A leucine on one helix of the target sits amid a cluster of side chains from our starting nanobody. The target is an HTH luxR-type domain-containing protein from the Terrabacteria group, possibly just one domain of it.

Target sequence: MILVTDPDHGLTLREQQILYYIAGGLSNKEIAGRLTLSEQTVKAHLSHMTAKSGRANRAALVTYGFETGILRRC

Starting nanobody: EVQLVESGGGLVQAGGSLRLSCVASGIISSRSFLAWYRQPPGNERDWVATIFSKRTEYADSVKGRFTVSRDNAKNTLYLQMNSLEPEDTATYYCWDFNLDIWGQGTLVTVSS

The predicted pose of the binder on its target:
Amino acid sequence: MILVTDPDHGLTLREQQILYYIAGGLSNKEIAGRLTLSEQTVKAHLSHMTAKSGRANRAALVTYGFETGILRRC
Amino acid sequence: EVQLVESGGGLVQAGGSLRLSCVASGIISSRSFLAWYRQPPGNERDWVATIFSKRTEYADSVKGRFTVSRDNAKNTLYLQMNSLEPEDTATYYCWDFNLDIWGQGTLVTVSS
Repeated sequence: MILVTDPDHGLTLREQQILYYIAGGLSNKEIAGRLTLSEQTVKAHLSHMTAKSGRANRAALVTYGFETGILRRC
Repeated sequence: EVQLVESGGGLVQAGGSLRLSCVASGIISSRSFLAWYRQPPGNERDWVATIFSKRTEYADSVKGRFTVSRDNAKNTLYLQMNSLEPEDTATYYCWDFNLDIWGQGTLVTVSS
């Protein structure tokens, strides 16, 4: 099970929620539905997360989440 | 089963203030990832504010006017709404992201 925590990391709360769903395997469309956002808005958030983390893809973002402590396994 | 119940909605004049409450049947803590959403009549549900750990975030349309907070001893999430405008008229919902559960909502009507 994956938990969200709040270490010092630079992502917004919305970006942490998106990262949690990415780690769960959700598509941009599914994330948009869960957060009541447009798919375009989700893509914009992903672009900002990429810029902040330096990670180029979804798998690398998930690794970033675990490395920083935003995501933790139980 | 955890449930969320909103209250505190009502009719208020433009420029007025109102505090909404969301009481959880379970424990609320700094580990609770909680949000307020609102649904204006005939429109889609919109994000208002989020609280998690020691951080809060707000939609641009409510920044400086609304404040989200929690009282862990009472298992309650609050939304303090100041300088209300007719455009704030909506049904307000609380959401627990961790559990993916919603309250039933409380109606806020702001008259001019």

Every structure and outcome here is inferred from computer predictions rather than measured. Numbering runs sequentially along each chain, without an antibody scheme. Mutations are always in the nanobody, and each step modifies the best version so far, the working design.

## Step 1: CDR2

Phe52 rests against target Val4, Thr5, Asp6 and Leu13, while Thr56 grazes Leu13. Is Phe52Ser + Thr56Gly good or bad for binding?

Good, the prediction says, and this becomes the working design. Ser52 keeps touching Leu13 and hydrogen-bonds to Asp6; Gly56 makes no steady contact. The nanobody's Lys54 gains a hydrogen bond to Asp6's backbone, and its Phe33 reaches Asp6 and Gln16. A small hydroxyl probably suits the aspartate better than a ring, though glycine may also help the loop settle.

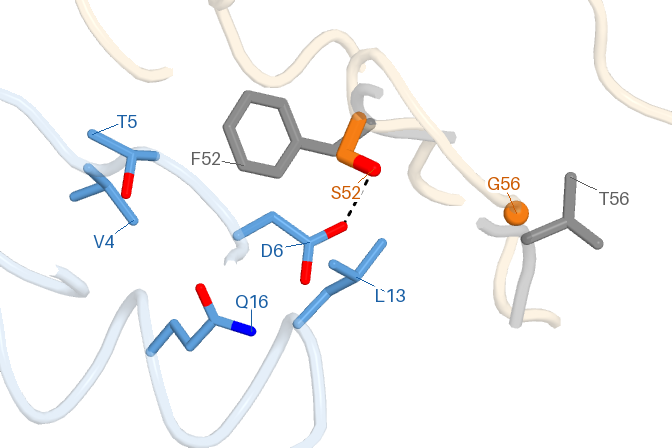
Phe52Ser + Thr56Gly near Asp6 and Leu13, with old side chains gray, new ones orange and target residues blue. Only one of the repeated predictions is pictured each time, with dashes for its possible hydrogen bonds; the text counts only contacts that most of the models share.

## Step 2: CDR1 and CDR2

Phe33 touches target Val4, Asp6, Leu13, Gln16 and Gln17. Arg55 salt-bridges Asp6, hydrogen-bonds to Leu11's backbone and leans on Leu13. Does Phe33Leu + Arg55Thr sacrifice binding strength?

Yes, predicted strength falls sharply. Leu33 contacts Leu3, Thr5 and Gln17, while Thr55 only brushes Leu13. Short, neutral threonine cannot replace arginine's salt bridge, which is likely part of the cost.

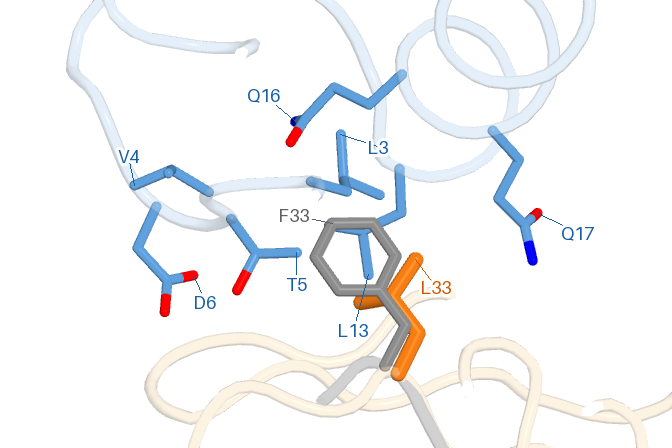
Phe33Leu among target Leu3, Val4, Leu13 and Gln17.

## Step 3: Across the loops

Arg31 lies near the target's like-charged Arg72, Thr50 touches Leu13, and Phe97 covers Gln17, Tyr20 and Tyr21. Would you keep Arg31Asp + Thr50Ile + Phe97Ala or drop it?

Drop it; predicted binding suffers badly. No reliable pose emerges, but alanine plausibly leaves the tyrosines uncovered.

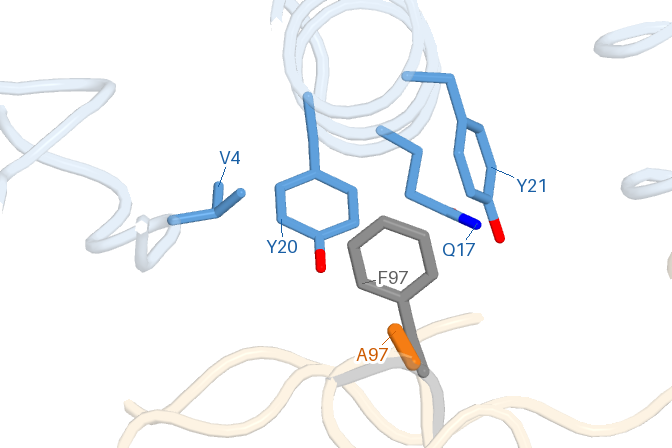
Phe97Ala facing target Gln17, Tyr20 and Tyr21.

## Step 4: CDR2

Ile51 grazes target Leu13, while Lys54 bonds to Asp6's backbone and pairs with Asp8. How does Ile51Glu + Lys54Tyr compare with the working design?

Its predicted affinity falls far short, and its placement is uncertain. Removing a positive charge and adding a negative one probably clashes with this acidic target loop.

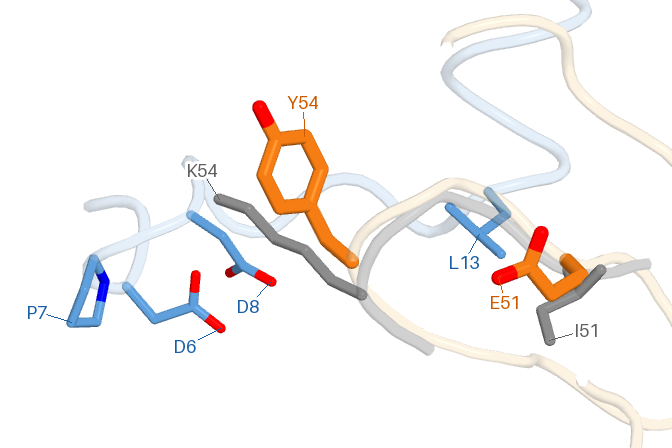
Ile51Glu + Lys54Tyr near target Asp6, Asp8 and Leu13.

## Step 5: CDR1 and CDR2

Phe33 and Ser52 both touch target Asp6 and Leu13. Is Phe33Lys + Ser52Arg good or bad for binding?

Very bad, by prediction, with no convincing complex. Despite the nearby aspartate, long charged side chains may fit poorly against the greasy leucine.

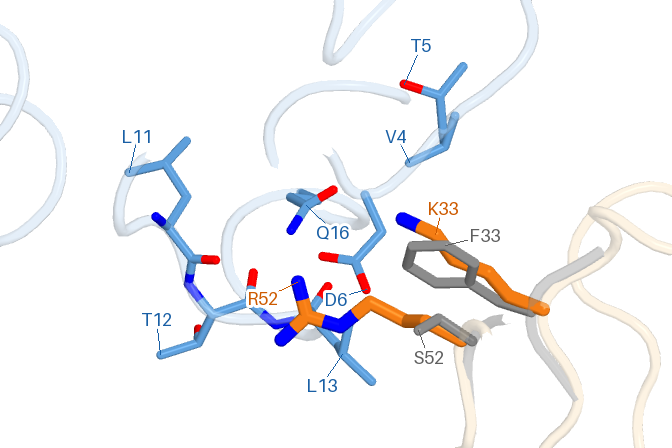
Phe33Lys + Ser52Arg, overlaid on the earlier pose, near target Val4, Asp6 and Leu13.

## Step 6: CDR2 and CDR3

Arg55 pairs with target Asp6, Phe97 covers the tyrosines, and Asp100 skims Arg34. Does Arg55Tyr + Phe97His + Asp100Trp sacrifice binding strength?

Yes, the computed loss is large and the pose unresolved. Losing Arg55's charge is one suspect, though either CDR3 mutation could contribute.

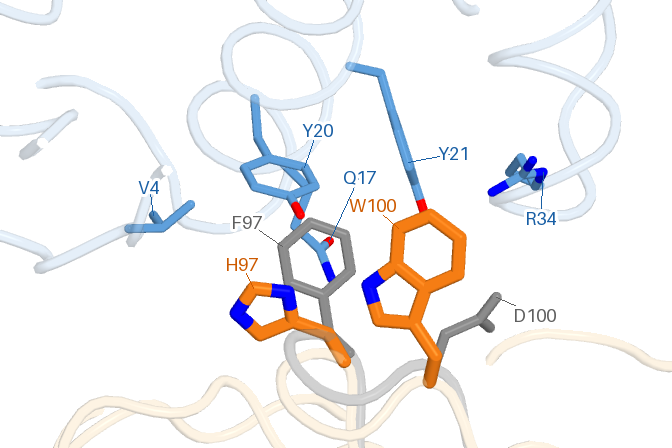
Phe97His + Asp100Trp, overlaid on the earlier pose, near target Tyr20, Tyr21 and Arg34.

## Step 7: CDR2 and CDR3

Ser52 hydrogen-bonds to target Asp6, Phe97 lies on Gln17 and the tyrosines, and Asn98 brushes Val4. Would you keep Ser52Phe + Phe97Met + Asn98Pro?

Drop it; modelled binding suffers greatly. Met97 retains the ring's partners and Pro98 grazes Tyr20. Phe52 touches Val4, Thr5, Pro7 and Leu13, but the hydrogen bonds from nanobody positions 52 and 54 to Asp6 vanish. That loss may be responsible, as may proline's rigidity.

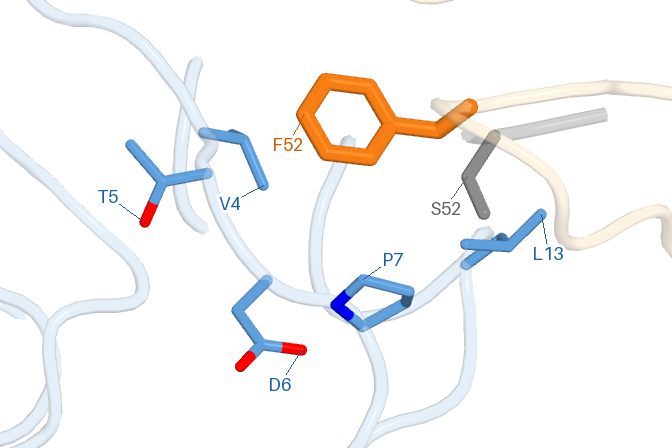
Ser52Phe beside target Val4, Asp6, Pro7 and Leu13.

## Step 8: CDR1 and CDR2

Leu34 has no steady partner, Ser52 bonds to target Asp6, and Glu57 hydrogen-bonds to the backbone of Leu13 and Arg14. How does Leu34Met + Ser52Phe + Glu57Asp compare in affinity?

It is predicted to trail the working design by far, with no dependable pose. Serine's hydroxyl is gone, and aspartate may be too short to reach the backbone.

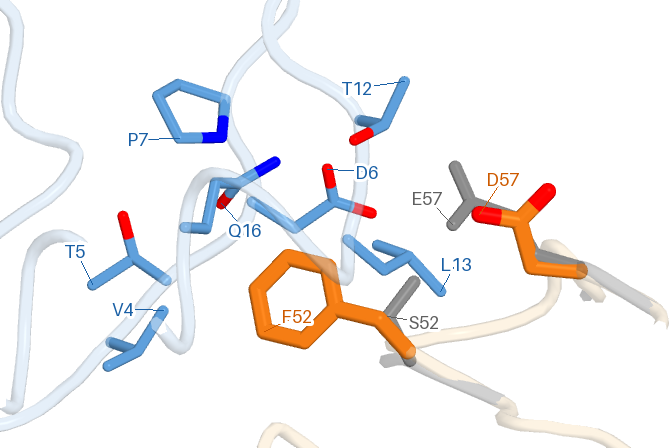
Ser52Phe + Glu57Asp, overlaid on the earlier pose, near target Asp6, Thr12 and Leu13.

## Step 9: CDR2 and CDR3

Ile51 and Asn98 lightly touch target Leu13 and Val4 respectively, while Phe97 covers the tyrosines. Is Ile51Leu + Phe97Asn + Asn98Ser good or bad for binding?

Bad, by a wide predicted margin. The geometry is uncertain, but small, polar asparagine seems a poor partner for aromatic rings.

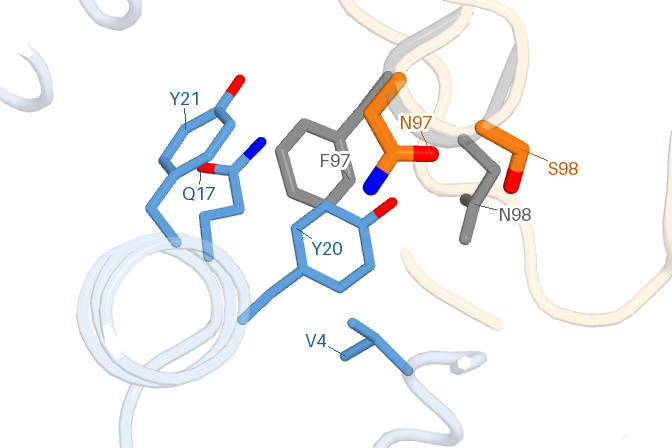
Phe97Asn + Asn98Ser, overlaid on the earlier pose, near target Val4, Tyr20 and Tyr21.

## Step 10: CDR2 and CDR3

Ser52 and Lys54 hold target Asp6, and Phe97 meets the tyrosines. Does Ser52Gly + Lys54Arg + Phe97Leu sacrifice binding strength?

Yes, a great deal in the prediction, which finds no trustworthy pose. Charge at 54 and greasiness at 97 survive, so side-chain shape or the missing hydroxyl may matter.

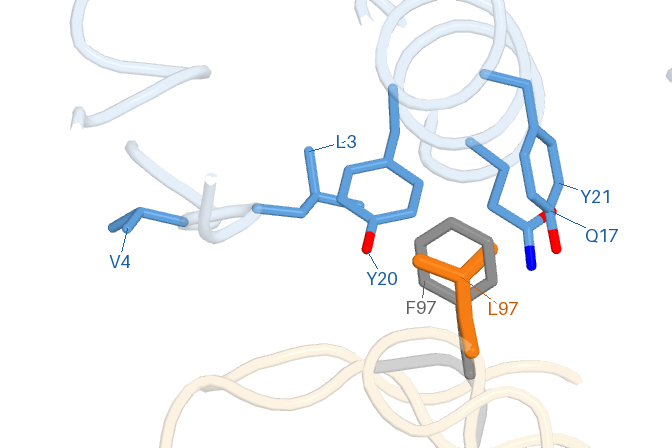
Phe97Leu beside target Gln17, Tyr20 and Tyr21.

## Step 11: CDR2

Ser52 and Lys54 bond to target Asp6, and Glu57 to the backbone of Leu13 and Arg14. Would you keep Ser52Thr + Lys54Phe + Glu57Gly?

Drop it; expected binding plunges, leaving no clear arrangement. Stripping out two charged side chains probably dismantles much of the loop's polar network.

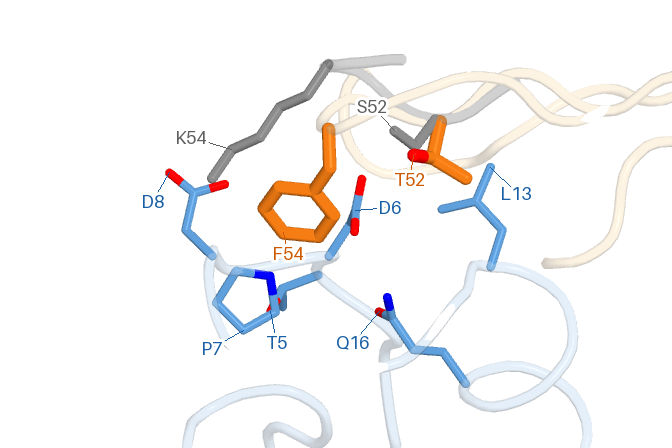
Ser52Thr + Lys54Phe, overlaid on the earlier pose, near target Asp6, Pro7 and Asp8.

## Step 12: CDR2 and CDR3

Thr50 and Glu57 both press on target Leu13, while Asn98 skims Val4. How does Thr50Phe + Glu57Arg + Asn98Gly compare with the working design?

It falls far short in computed affinity and cannot be placed reliably. Arginine cannot accept backbone hydrogen bonds as glutamate can, and target Arg14 may repel it.

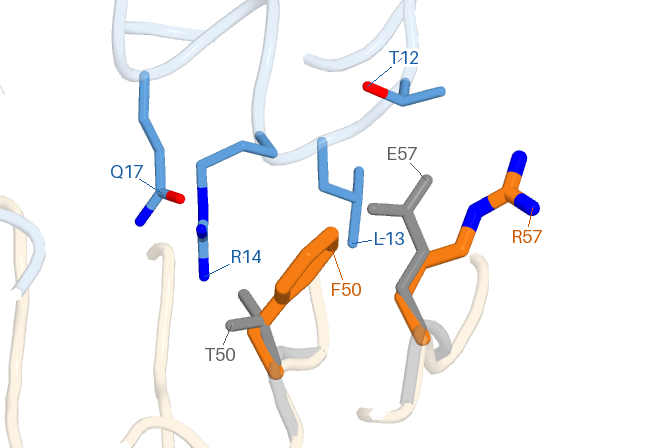
Thr50Phe + Glu57Arg, overlaid on the earlier pose, near target Leu13 and Arg14.

## Step 13: CDR1 and CDR2

Arg31 sits near target Arg72, and Thr50 against Leu13. Is Arg31Tyr + Thr50Ile good or bad for binding?

Bad, the prediction says. Tyr31 finds no steady partner, while Ile50 touches Leu13 and Gln17. With a repulsion removed and packing added, the contacts don't explain the decline.

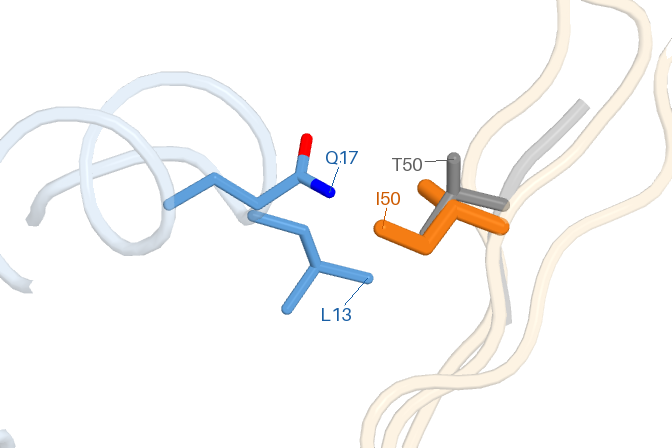
Thr50Ile beside target Leu13 and Gln17.

## Step 14: CDR1 and CDR3

Arg31 still neighbours target Arg72, Phe33 sits in the patch around Val4 and Leu13, and Phe97 covers the tyrosines. Does Arg31Tyr + Phe33Met + Phe97Met sacrifice binding strength?

No, predicted strength improves, and this becomes the working design. Tyr31 now lies on Leu3 and Thr5. Met33 keeps Val4, Leu13 and Gln17, Met97 keeps Gln17, Tyr20 and Tyr21, and the nanobody's Arg55 adds packing against Asp6. Flexible methionines may let the surfaces settle so that the tyrosine, idle in step 13, finds a partner. No mutation can be credited alone.

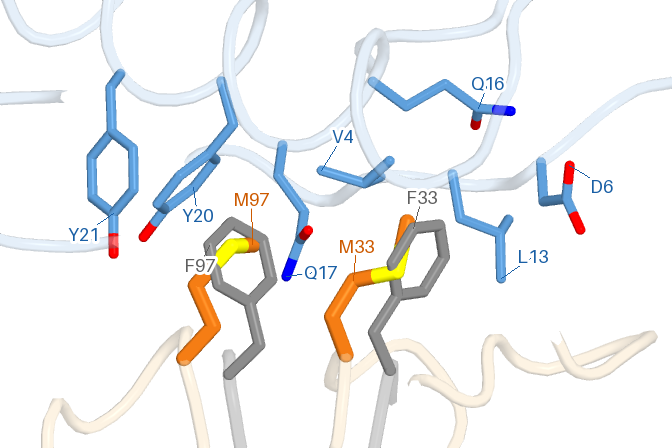
Phe33Met + Phe97Met against target Val4, Leu13, Gln17, Tyr20 and Tyr21.

## Step 15: CDR1 and CDR3

Tyr31 rests on target Leu3 and Thr5, and Trp95 on Leu35. Would you keep Tyr31Phe + Trp95Leu?

Drop it; predicted binding suffers heavily, with no credible pose. Leucine may not fill the tryptophan's space, and the tyrosine's hydroxyl could also matter.

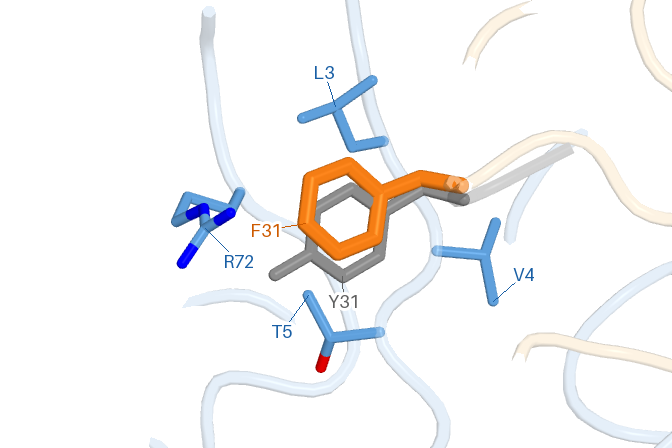
Tyr31Phe, overlaid on the earlier pose, near target Leu3 and Thr5.

## Step 16: CDR1 and CDR3

Tyr31 contacts target Leu3 and Thr5, while Met97 meets Gln17, Tyr20 and Tyr21. How does Tyr31Lys + Met97Phe compare in affinity?

It is predicted to fall well below the working design. Phe97 keeps the same partners, but Lys31 merely grazes Val4. Lost packing at 31 is a likely cause, perhaps compounded by returning a positive charge near target Arg72.

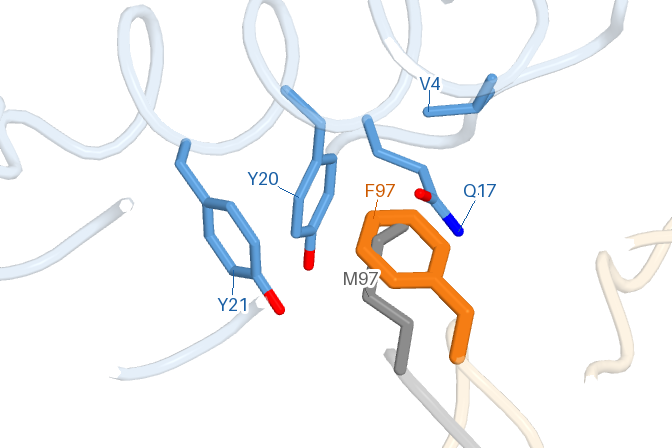
Met97Phe facing target Gln17, Tyr20 and Tyr21.

## Step 17: CDR1 and CDR3

Tyr31 covers target Leu3 and Thr5, and Asp100 now salt-bridges Arg34. Is Tyr31Asn + Asp100Glu good or bad for binding?

Very bad, as modelled. Glu100 preserves the bridge, whereas Asn31 hardly reaches Leu3 and Val4, which suggests that the missing ring is the larger problem.

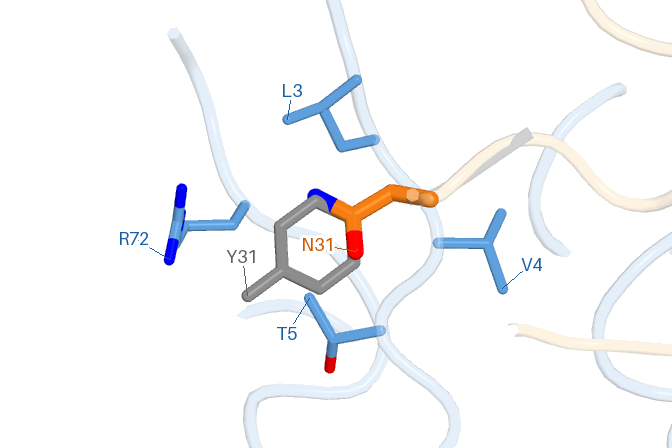
Tyr31Asn beside target Leu3, Val4 and Thr5.

## Step 18: CDR1 and CDR3

Tyr31 lies on target Leu3 and Thr5, Met33 touches Val4, Leu13 and Gln17, and Asp100 pairs with Arg34. Does Tyr31Phe + Met33His + Asp100Ser sacrifice binding strength?

Yes, predicted strength drops steeply and the pose is unresolved. Serine cannot form the salt bridge, and histidine may be too polar for its patch.

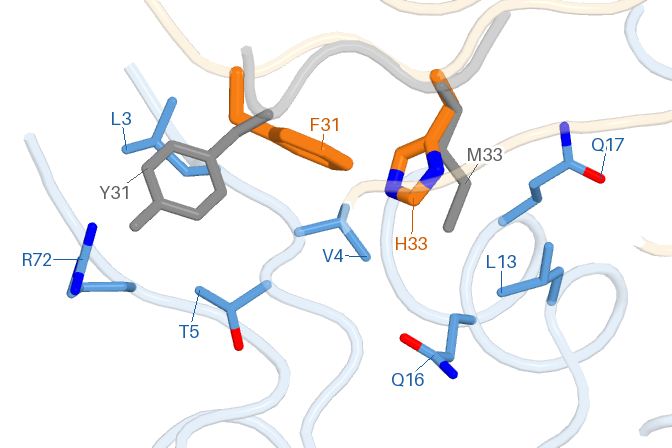
Tyr31Phe + Met33His, overlaid on the earlier pose, near target Leu3, Val4 and Leu13.

## What this target wants

The best design combines steps 1 and 14, Arg31Tyr + Phe33Met + Phe52Ser + Thr56Gly + Phe97Met. It has a confidently modelled interface and is predicted to bind far better than the start.

Final sequence: EVQLVESGGGLVQAGGSLRLSCVASGIISSYSMLAWYRQPPGNERDWVATISSKRGEYADSVKGRFTVSRDNAKNTLYLQMNSLEPEDTATYYCWDMNLDIWGQGTLVTVSS

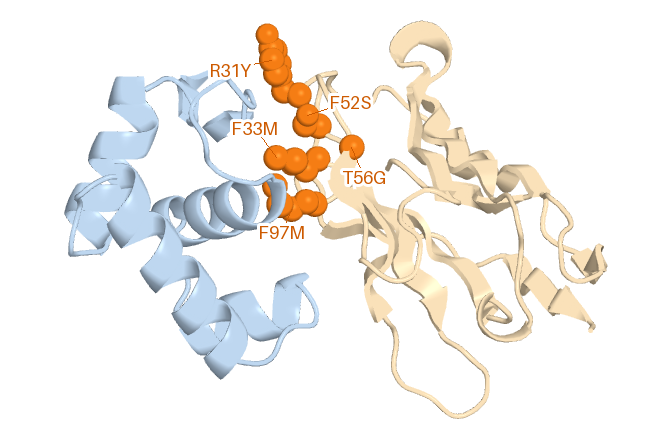
The final complex, with the target pale blue, the nanobody pale orange and side chains that differ from the start as orange spheres.

The predictions favor a polar CDR2 around the target's Asp6 and Leu13. That means a small hydroxyl at nanobody position 52 and positive charges at 54 and 55 facing the acidic loop, Thr50 against the leucine, and Glu57 reaching the backbone of Leu13 and Arg14.

Elsewhere they favor mostly nonpolar packing: Tyr31 on target Leu3 and Thr5, Met33 on Val4 and Leu13, Met97 on Tyr20 and Tyr21, and Trp95 on Leu35. Phenylalanine also fills positions 33 and 97 in earlier working designs. The nanobody's Asp100 pairs with target Arg34, while framework Tyr37 bonds to Leu35's backbone and Trp47 rests on Arg14.

The predictions argue against removing or reversing CDR2's charges, putting small or polar residues at 97 or polar ones at 33, and giving up Tyr31 once it has a partner. Because every step combines mutations, each of these single-position preferences remains an inference.